Substitutions in a minibinder against epoxide hydrolase EphG

Target, epoxide hydrolase EphG from Mycobacteriales: MTSQTPIDIVTEFLDDLARGNVAAALDDLDEHIAYTNVSTPTVHGKRKVAKIFGGMDKLSWAGFNYRMVNVSSDGPVVLTERVDELRMGPVVMQFWVCGRFEVAEGRITVWRDYFDYFDMAKGLIRGLLAAVIPAVQKPLPAKAVAG

Starting minibinder: GLTSKEALKIMKAALKAAKELKKKNKGKPNPAAQRFVVFLFLIARQYYAASDDGDEEDDEEFDEVLDELEEVYKDQ

Predicted complex (target, then binder):
Amino acid sequence: MTSQTPIDIVTEFLDDLARGNVAAALDDLDEHIAYTNVSTPTVHGKRKVAKIFGGMDKLSWAGFNYRMVNVSSDGPVVLTERVDELRMGPVVMQFWVCGRFEVAEGRITVWRDYFDYFDMAKGLIRGLLAAVIPAVQKPLPAKAVAG
Amino acid sequence: GLTSKEALKIMKAALKAAKELKKKNKGKPNPAAQRFVVFLFLIARQYYAASDDGDEEDDEEFDEVLDELEEVYKDQ
Repeated sequence: MTSQTPIDIVTEFLDDLARGNVAAALDDLDEHIAYTNVSTPTVHGKRKVAKIFGGMDKLSWAGFNYRMVNVSSDGPVVLTERVDELRMGPVVMQFWVCGRFEVAEGRITVWRDYFDYFDMAKGLIRGLLAAVIPAVQKPLPAKAVAG
Repeated sequence: GLTSKEALKIMKAALKAAKELKKKNKGKPNPAAQRFVVFLFLIARQYYAASDDGDEEDDEEFDEVLDELEEVYKDQ
């Protein structure tokens, strides 16, 4: 008898999301899944999680990918260290994620990701600082270049 | 928590910002500003999905926001 390990189930779920196969990914989730991106509230139930990922299917400019850096398990609990990638048109954002999953009866019952929201937004912060810092420290050179 | 209507207001604000940034940058969004708008939208979407008080009209507005956001970024 062949059975999937908790690691196999989690990996296939992430791979299905990365392929854009949302229907297959949702099949890996328990009906009562608890999905959390830490600092925001937990989403309870597969139907509500489907709103998040079904919306991703609608957005042709958006995609998900990931690279598994480390994975381990202790019984039904799977811990992942990943670099996730969100694509939004020509913009690709990569960020570190540690994710905790629980698997029961071949389905994911808990999915909790930890990542730094400031790291995801720091491009904006850096742009704002550059605009303020050059203006405070010295005037920009007036430059006009005739063609 | 946010209610469904409050989360939708934030999602709509993010959509409006996306439209204005695209227009300001001659049809091509600034990457740093786009990242911020998308983060705000993703956070609000998480709150909407976590809320239990949305009705059918709220769900329709949610889908409309997604459709309009698709129109903003589909050529990116």

All structures and effects reported here were computed, not measured.

1. Q34L, in binder helix 2, left predicted binding unchanged. The glutamine had only grazed target V91, whereas the nonpolar leucine rested against it. Some packing appeared elsewhere, but binder E70 lost a hydrogen bond to target W61. The starting design remained the running best.

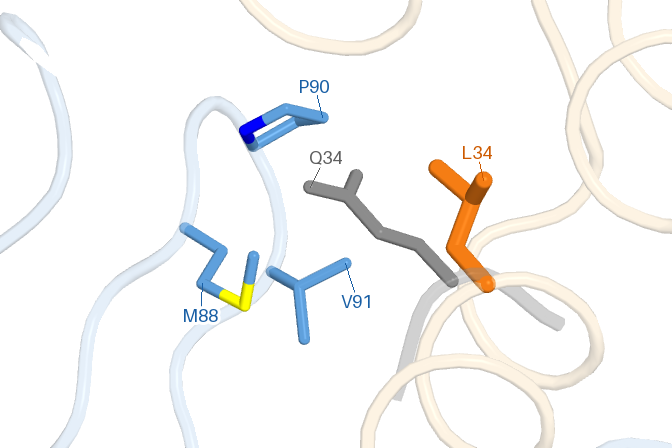
Q34L, with the old side chain in gray, the new one in orange, and target M88, P90 and V91 in blue. Only one of the repeated predictions is pictured each time, with dashes for its possible hydrogen bonds; the text goes by what most predictions agree on, which may be fewer bonds.

2. With D52H, in a binder loop, computed binding stayed about level, and the mutant was not kept. The salt bridge to target K48 gave way to a backbone hydrogen bond, while binder S51 lost its own bond to that lysine. A new salt bridge between binder D63 and target K58 may have compensated.

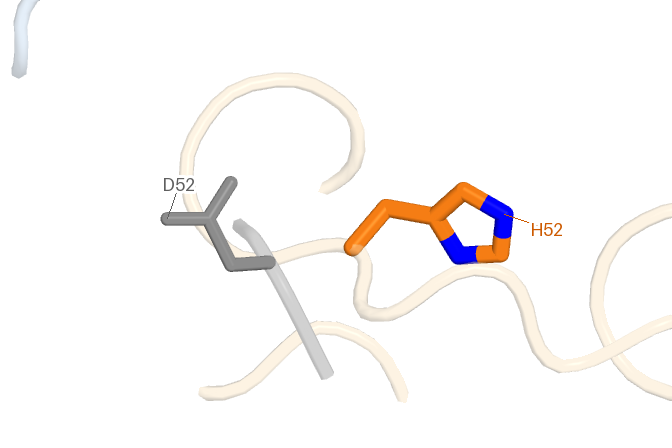
D52H, with the old binder laid onto the new pose and no target residue near enough to draw.

3. A50M in helix 2 and E70D in helix 3 together reduced predicted binding and were dropped. A50 had sat against target P41 and V43, and E70 had hydrogen-bonded to target S60 and W61. The mutant could not be placed reliably. Methionine may have crowded the first site, or the shorter aspartate may have failed to reach the second.

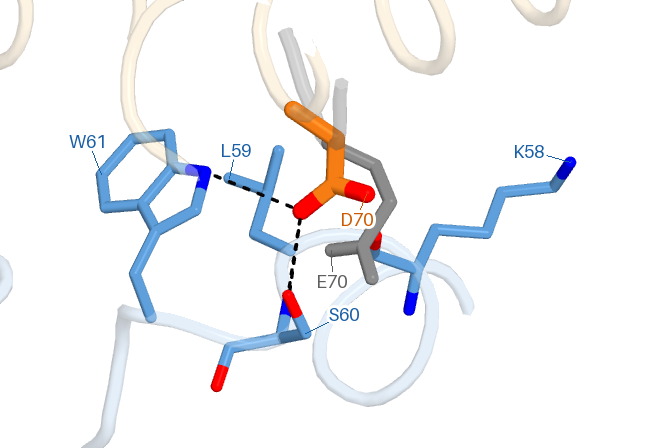
E70D with target K58, L59, S60 and W61.

4. The pair A32V and D67N made no appreciable difference to computed binding and was not kept. Neither original residue had touched the target consistently. The loop valine reached target G123, to no evident benefit, while N67 in helix 3 still had no lasting partner.

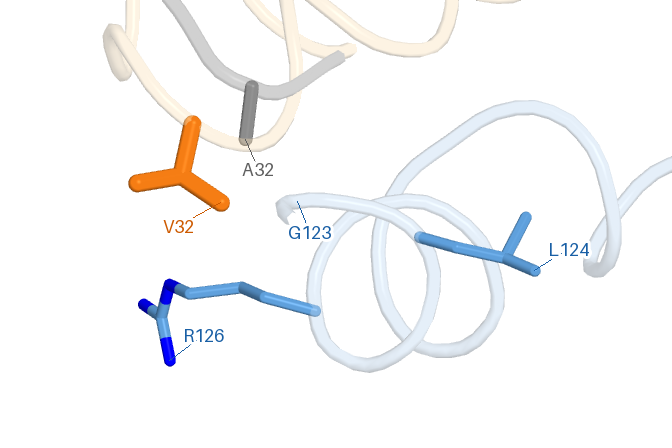
A32V with target G123, L124 and R126.

5. Predicted binding was unchanged by Y47A in helix 2. The tyrosine had lain against target T40 and P41, and alanine gave up both contacts, suggesting that the ring contributed little. The running best retained Y47.

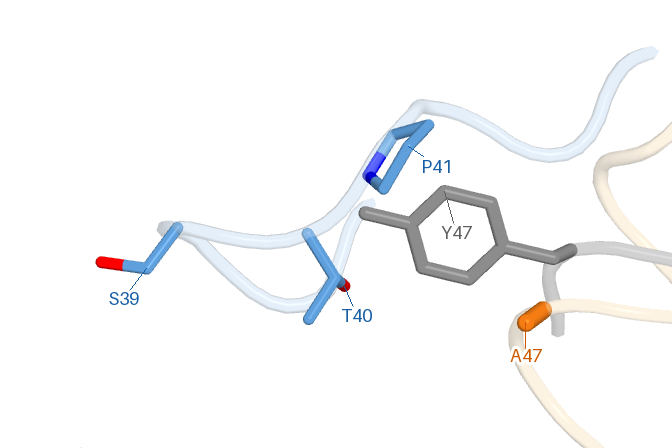
Y47A with target S39, T40 and P41.

6. The mutant carrying A32W and A49Q was expected to be a weaker binder and was discarded. A49 in helix 2 had nestled against target V43 and I52, a nonpolar patch that may not suit a longer, polar glutamine. The bulky loop tryptophan could also have interfered, but the modelled complex was too uncertain to tell.

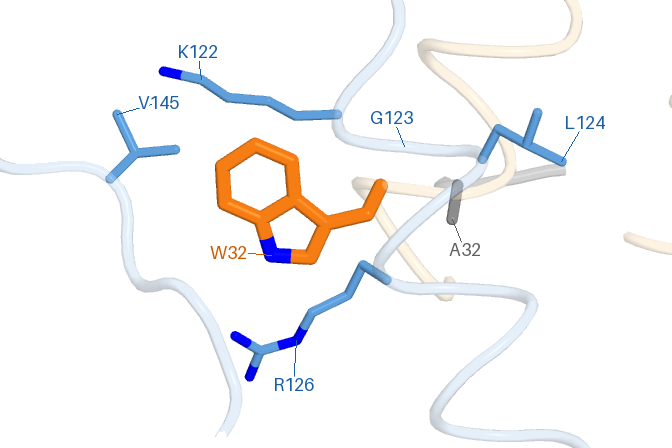
A32W with target K122, G123, L124 and R126.

7. F39W with A50R, both in helix 2, was disfavored by the calculation and set aside. F39 had touched target M120, and no dependable arrangement emerged for the mutant. Both side chains grew, and arginine brought a charge to the site facing nonpolar target P41 and V43, so either could have been responsible.

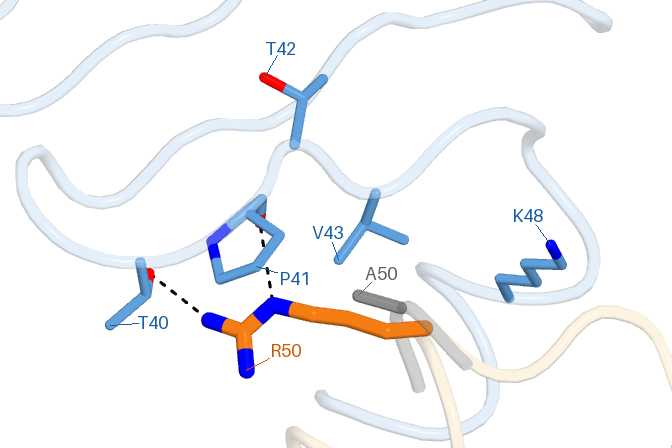
A50R with target T40, P41, T42, V43 and K48.

8. Computed binding went down with A50F and L69V, and neither was kept. L69 in helix 3 had leaned on target W61, but the new contacts could not be established. Methionine, arginine and phenylalanine at binder position 50 had now each accompanied a decline. That suggested little room beside target P41 and V43, although none was tested alone.

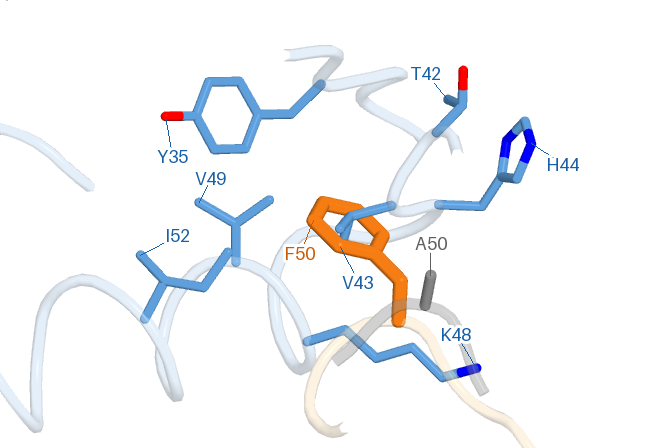
A50F, laid onto the earlier design's pose, with target Y35, T42, V43, K48 and I52.

9. Y73E, in helix 3, was neither favored nor disfavored, and the starting design stayed. Glutamate lay against target W61 as tyrosine had, so this contact apparently did not require a ring. Binder V38 shifted from target M88 to W61, and binder D52 lost its salt bridge.

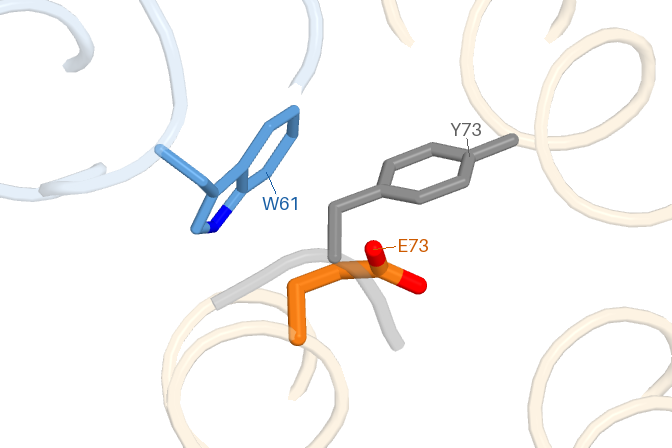
Y73E with target W61.

10. D59R and D67A, both in helix 3, reduced predicted binding and were rejected. D59 had formed a salt bridge with target K51, whereas D67 had no regular partner. Reversing the charge beside a lysine was the likelier cause, though the mutant gave no trustworthy complex in which to check this.

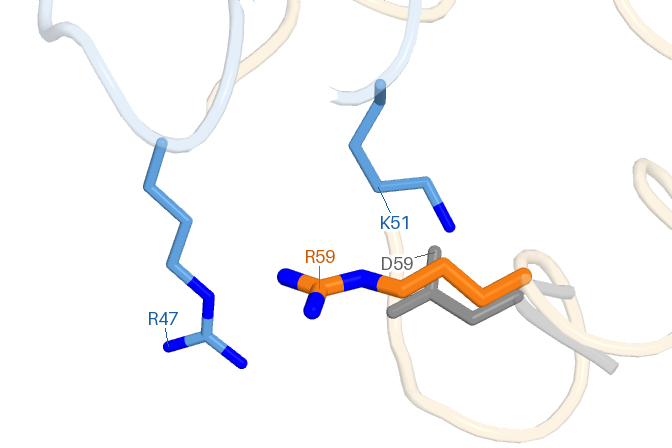
D59R with target R47 and K51.

11. R45M, in helix 2, greatly improved predicted binding and became the running best. Arginine had touched target I52 and hydrogen-bonded to its backbone, and methionine kept only the packing. Helix 3 engaged further, with binder D63 forming a salt bridge to target K58, and binder L66 and L69 meeting target G55 and L59, respectively. Binder D52 lost its bridge to target K48. A neutral, flexible side chain plausibly suited the isoleucine better than a positive charge did in this lysine-rich stretch of the target.

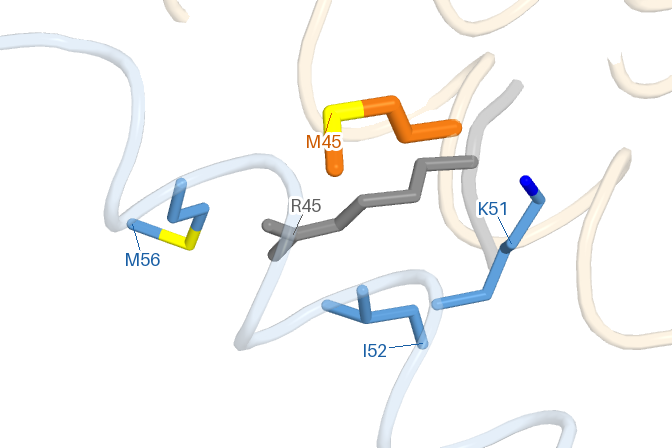
R45M with target K51, I52 and M56.

12. Adding F36V and E70W to the R45M design sent computed binding sharply down, and both were dropped. In helix 2, the smaller V36 held target L124 but lost L128. W70 contacted target L59, A62 and M88 but made none of glutamate's hydrogen bonds to target S60 and W61. The binder shifted, losing the D63 salt bridge and the L66 contacts with target G55 and L59. The missing hydrogen bonds and the missing phenyl ring may both have mattered.

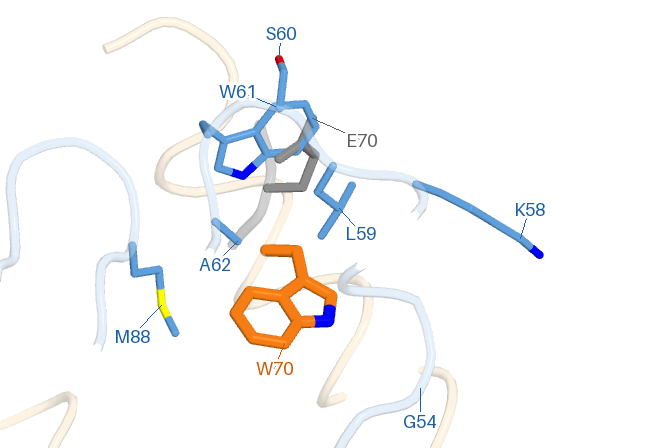
E70W with target L59, S60, W61, A62 and M88.

13. R35P with E70Q was expected to give a stronger binder, and both joined R45M in the running best. In helix 2, R35 had touched target M88 and M93, whereas proline sat among target M88, V91, L124 and L128. Q70 preserved the hydrogen bonds to target S60 and W61, so these apparently needed no negative charge. A compact, nonpolar ring in a hydrophobic patch could explain the gain, but the two substitutions were not separated.

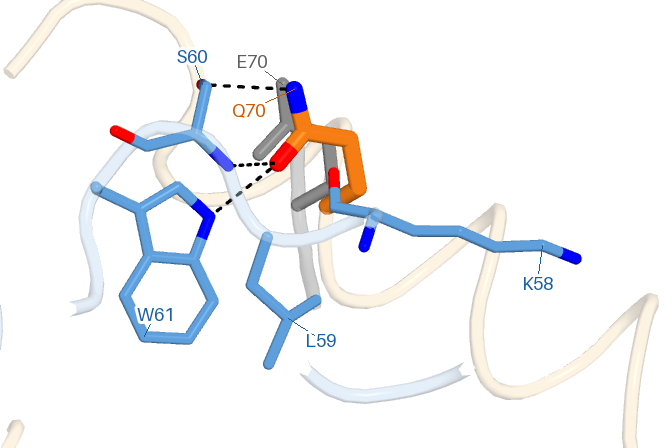
E70Q with target K58, L59, S60 and W61.

14. D52P and F62Y left computed binding about where it was and were not carried forward. The loop proline only brushed target K48, where D52 no longer held a contact. In helix 3, Y62 lay against target K51 like the phenylalanine and added a hydrogen bond to its backbone, without a net gain for the pair.

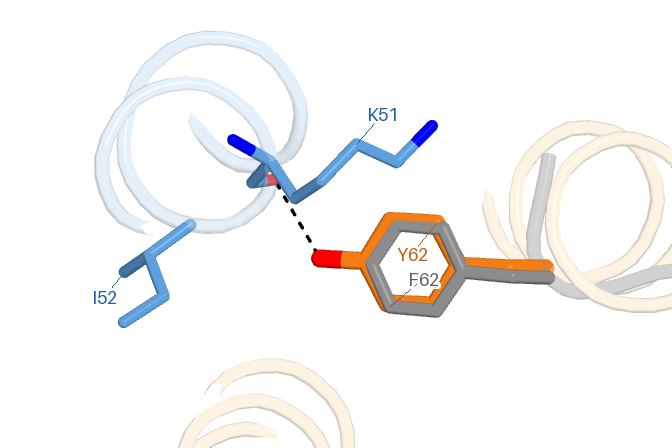
F62Y with target K51 and I52.

15. F39L in helix 2 and L66I in helix 3 were favored by the calculation, and both entered the running best. Position 39 traded target M120 for M88, M93 and L124, much the same hydrophobic patch that binder P35 occupied. I66 kept target G55 and K58 but lost L59. The contacts pointed toward a closer fit for leucine at position 39, although no mutant isolated it.

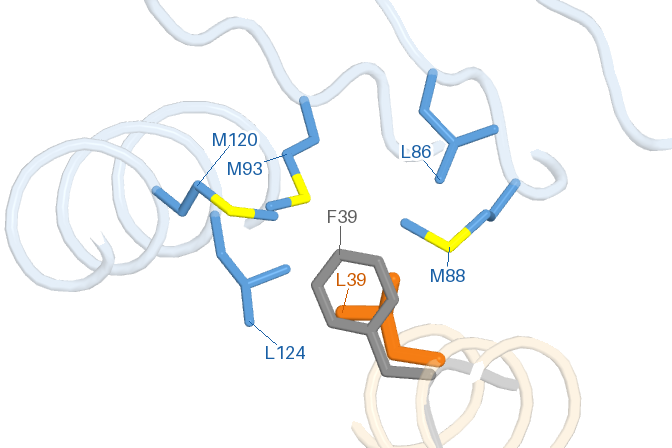
F39L with target L86, M88, M93, M120 and L124.

16. With Y47Q and F62Y, predicted binding was essentially unchanged, so the running best stood. Q47 retained target P41 but not T40, and Y62 again bonded to the backbone of target K51. This agreed with the earlier signs that neither the ring at binder position 47 nor a hydroxyl at 62 counted for much.

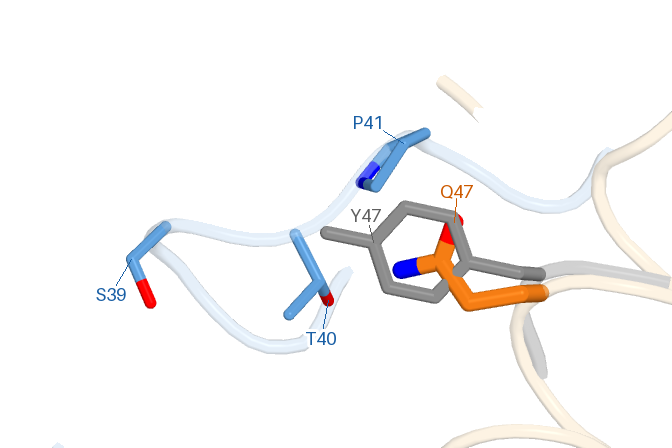
Y47Q with target S39, T40 and P41.

17. I66T had no clear effect on computed binding and was not adopted. Threonine, branched like isoleucine but smaller and polar, still met target G55 and K58. Binder D63 regained its salt bridge to target K58, which may have offset any loss of nonpolar surface.

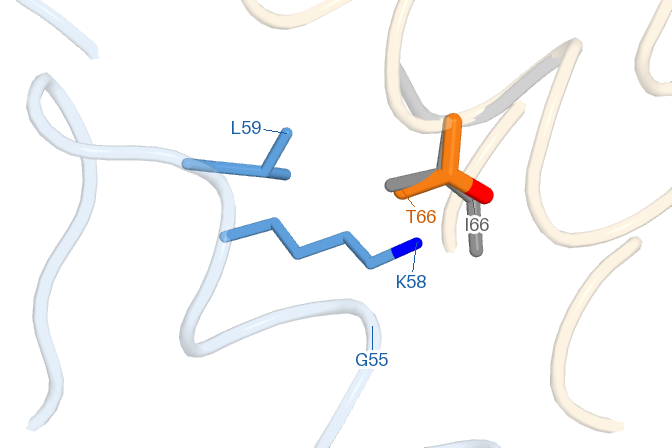
I66T with target G55, K58 and L59.

The best design overall was mutant 15, carrying R35P, F39L, R45M, L66I and E70Q. Its interface was modelled with confidence, and it was expected to be a far stronger binder than the start.

Final sequence: GLTSKEALKIMKAALKAAKELKKKNKGKPNPAAQPFVVLLFLIAMQYYAASDDGDEEDDEEFDEVIDELQEVYKDQ

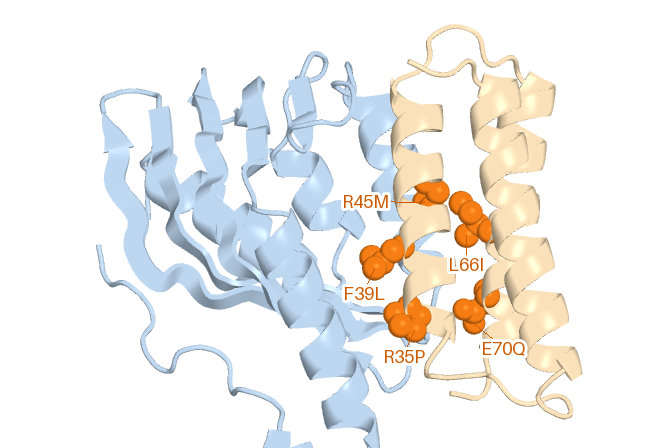
The final complex, with the target in pale blue, the binder in pale orange and the side chains that differ from the start as orange spheres.

Against this target, the predictions favored a largely nonpolar face on binder helix 2. The clearest case was methionine in place of arginine at position 45, against target I52 and G55. Binder P35, F36, V38 and L39 covered the patch formed by target M88, V91, M93, L124 and L128. Small alanines at binder positions 49 and 50 fitted against target V43, and binder Q46 hydrogen-bonded to target N37.

On helix 3, the predictions favored glutamine or glutamate at position 70 for hydrogen bonds to target S60 and W61, with binder L69 and Y73 resting on that tryptophan. Acidic binder residues D59, D63 and D67 paired with target R47, K51 and K58, respectively, in the final model. Binder positions 34, 47, 52, 62, 66 and 73 tolerated the replacements tried. The changes to avoid, all inferred from double mutants, were larger side chains at binder positions 49 and 50, a positive charge at 59, aspartate or tryptophan at 70, and possibly a smaller residue at 36.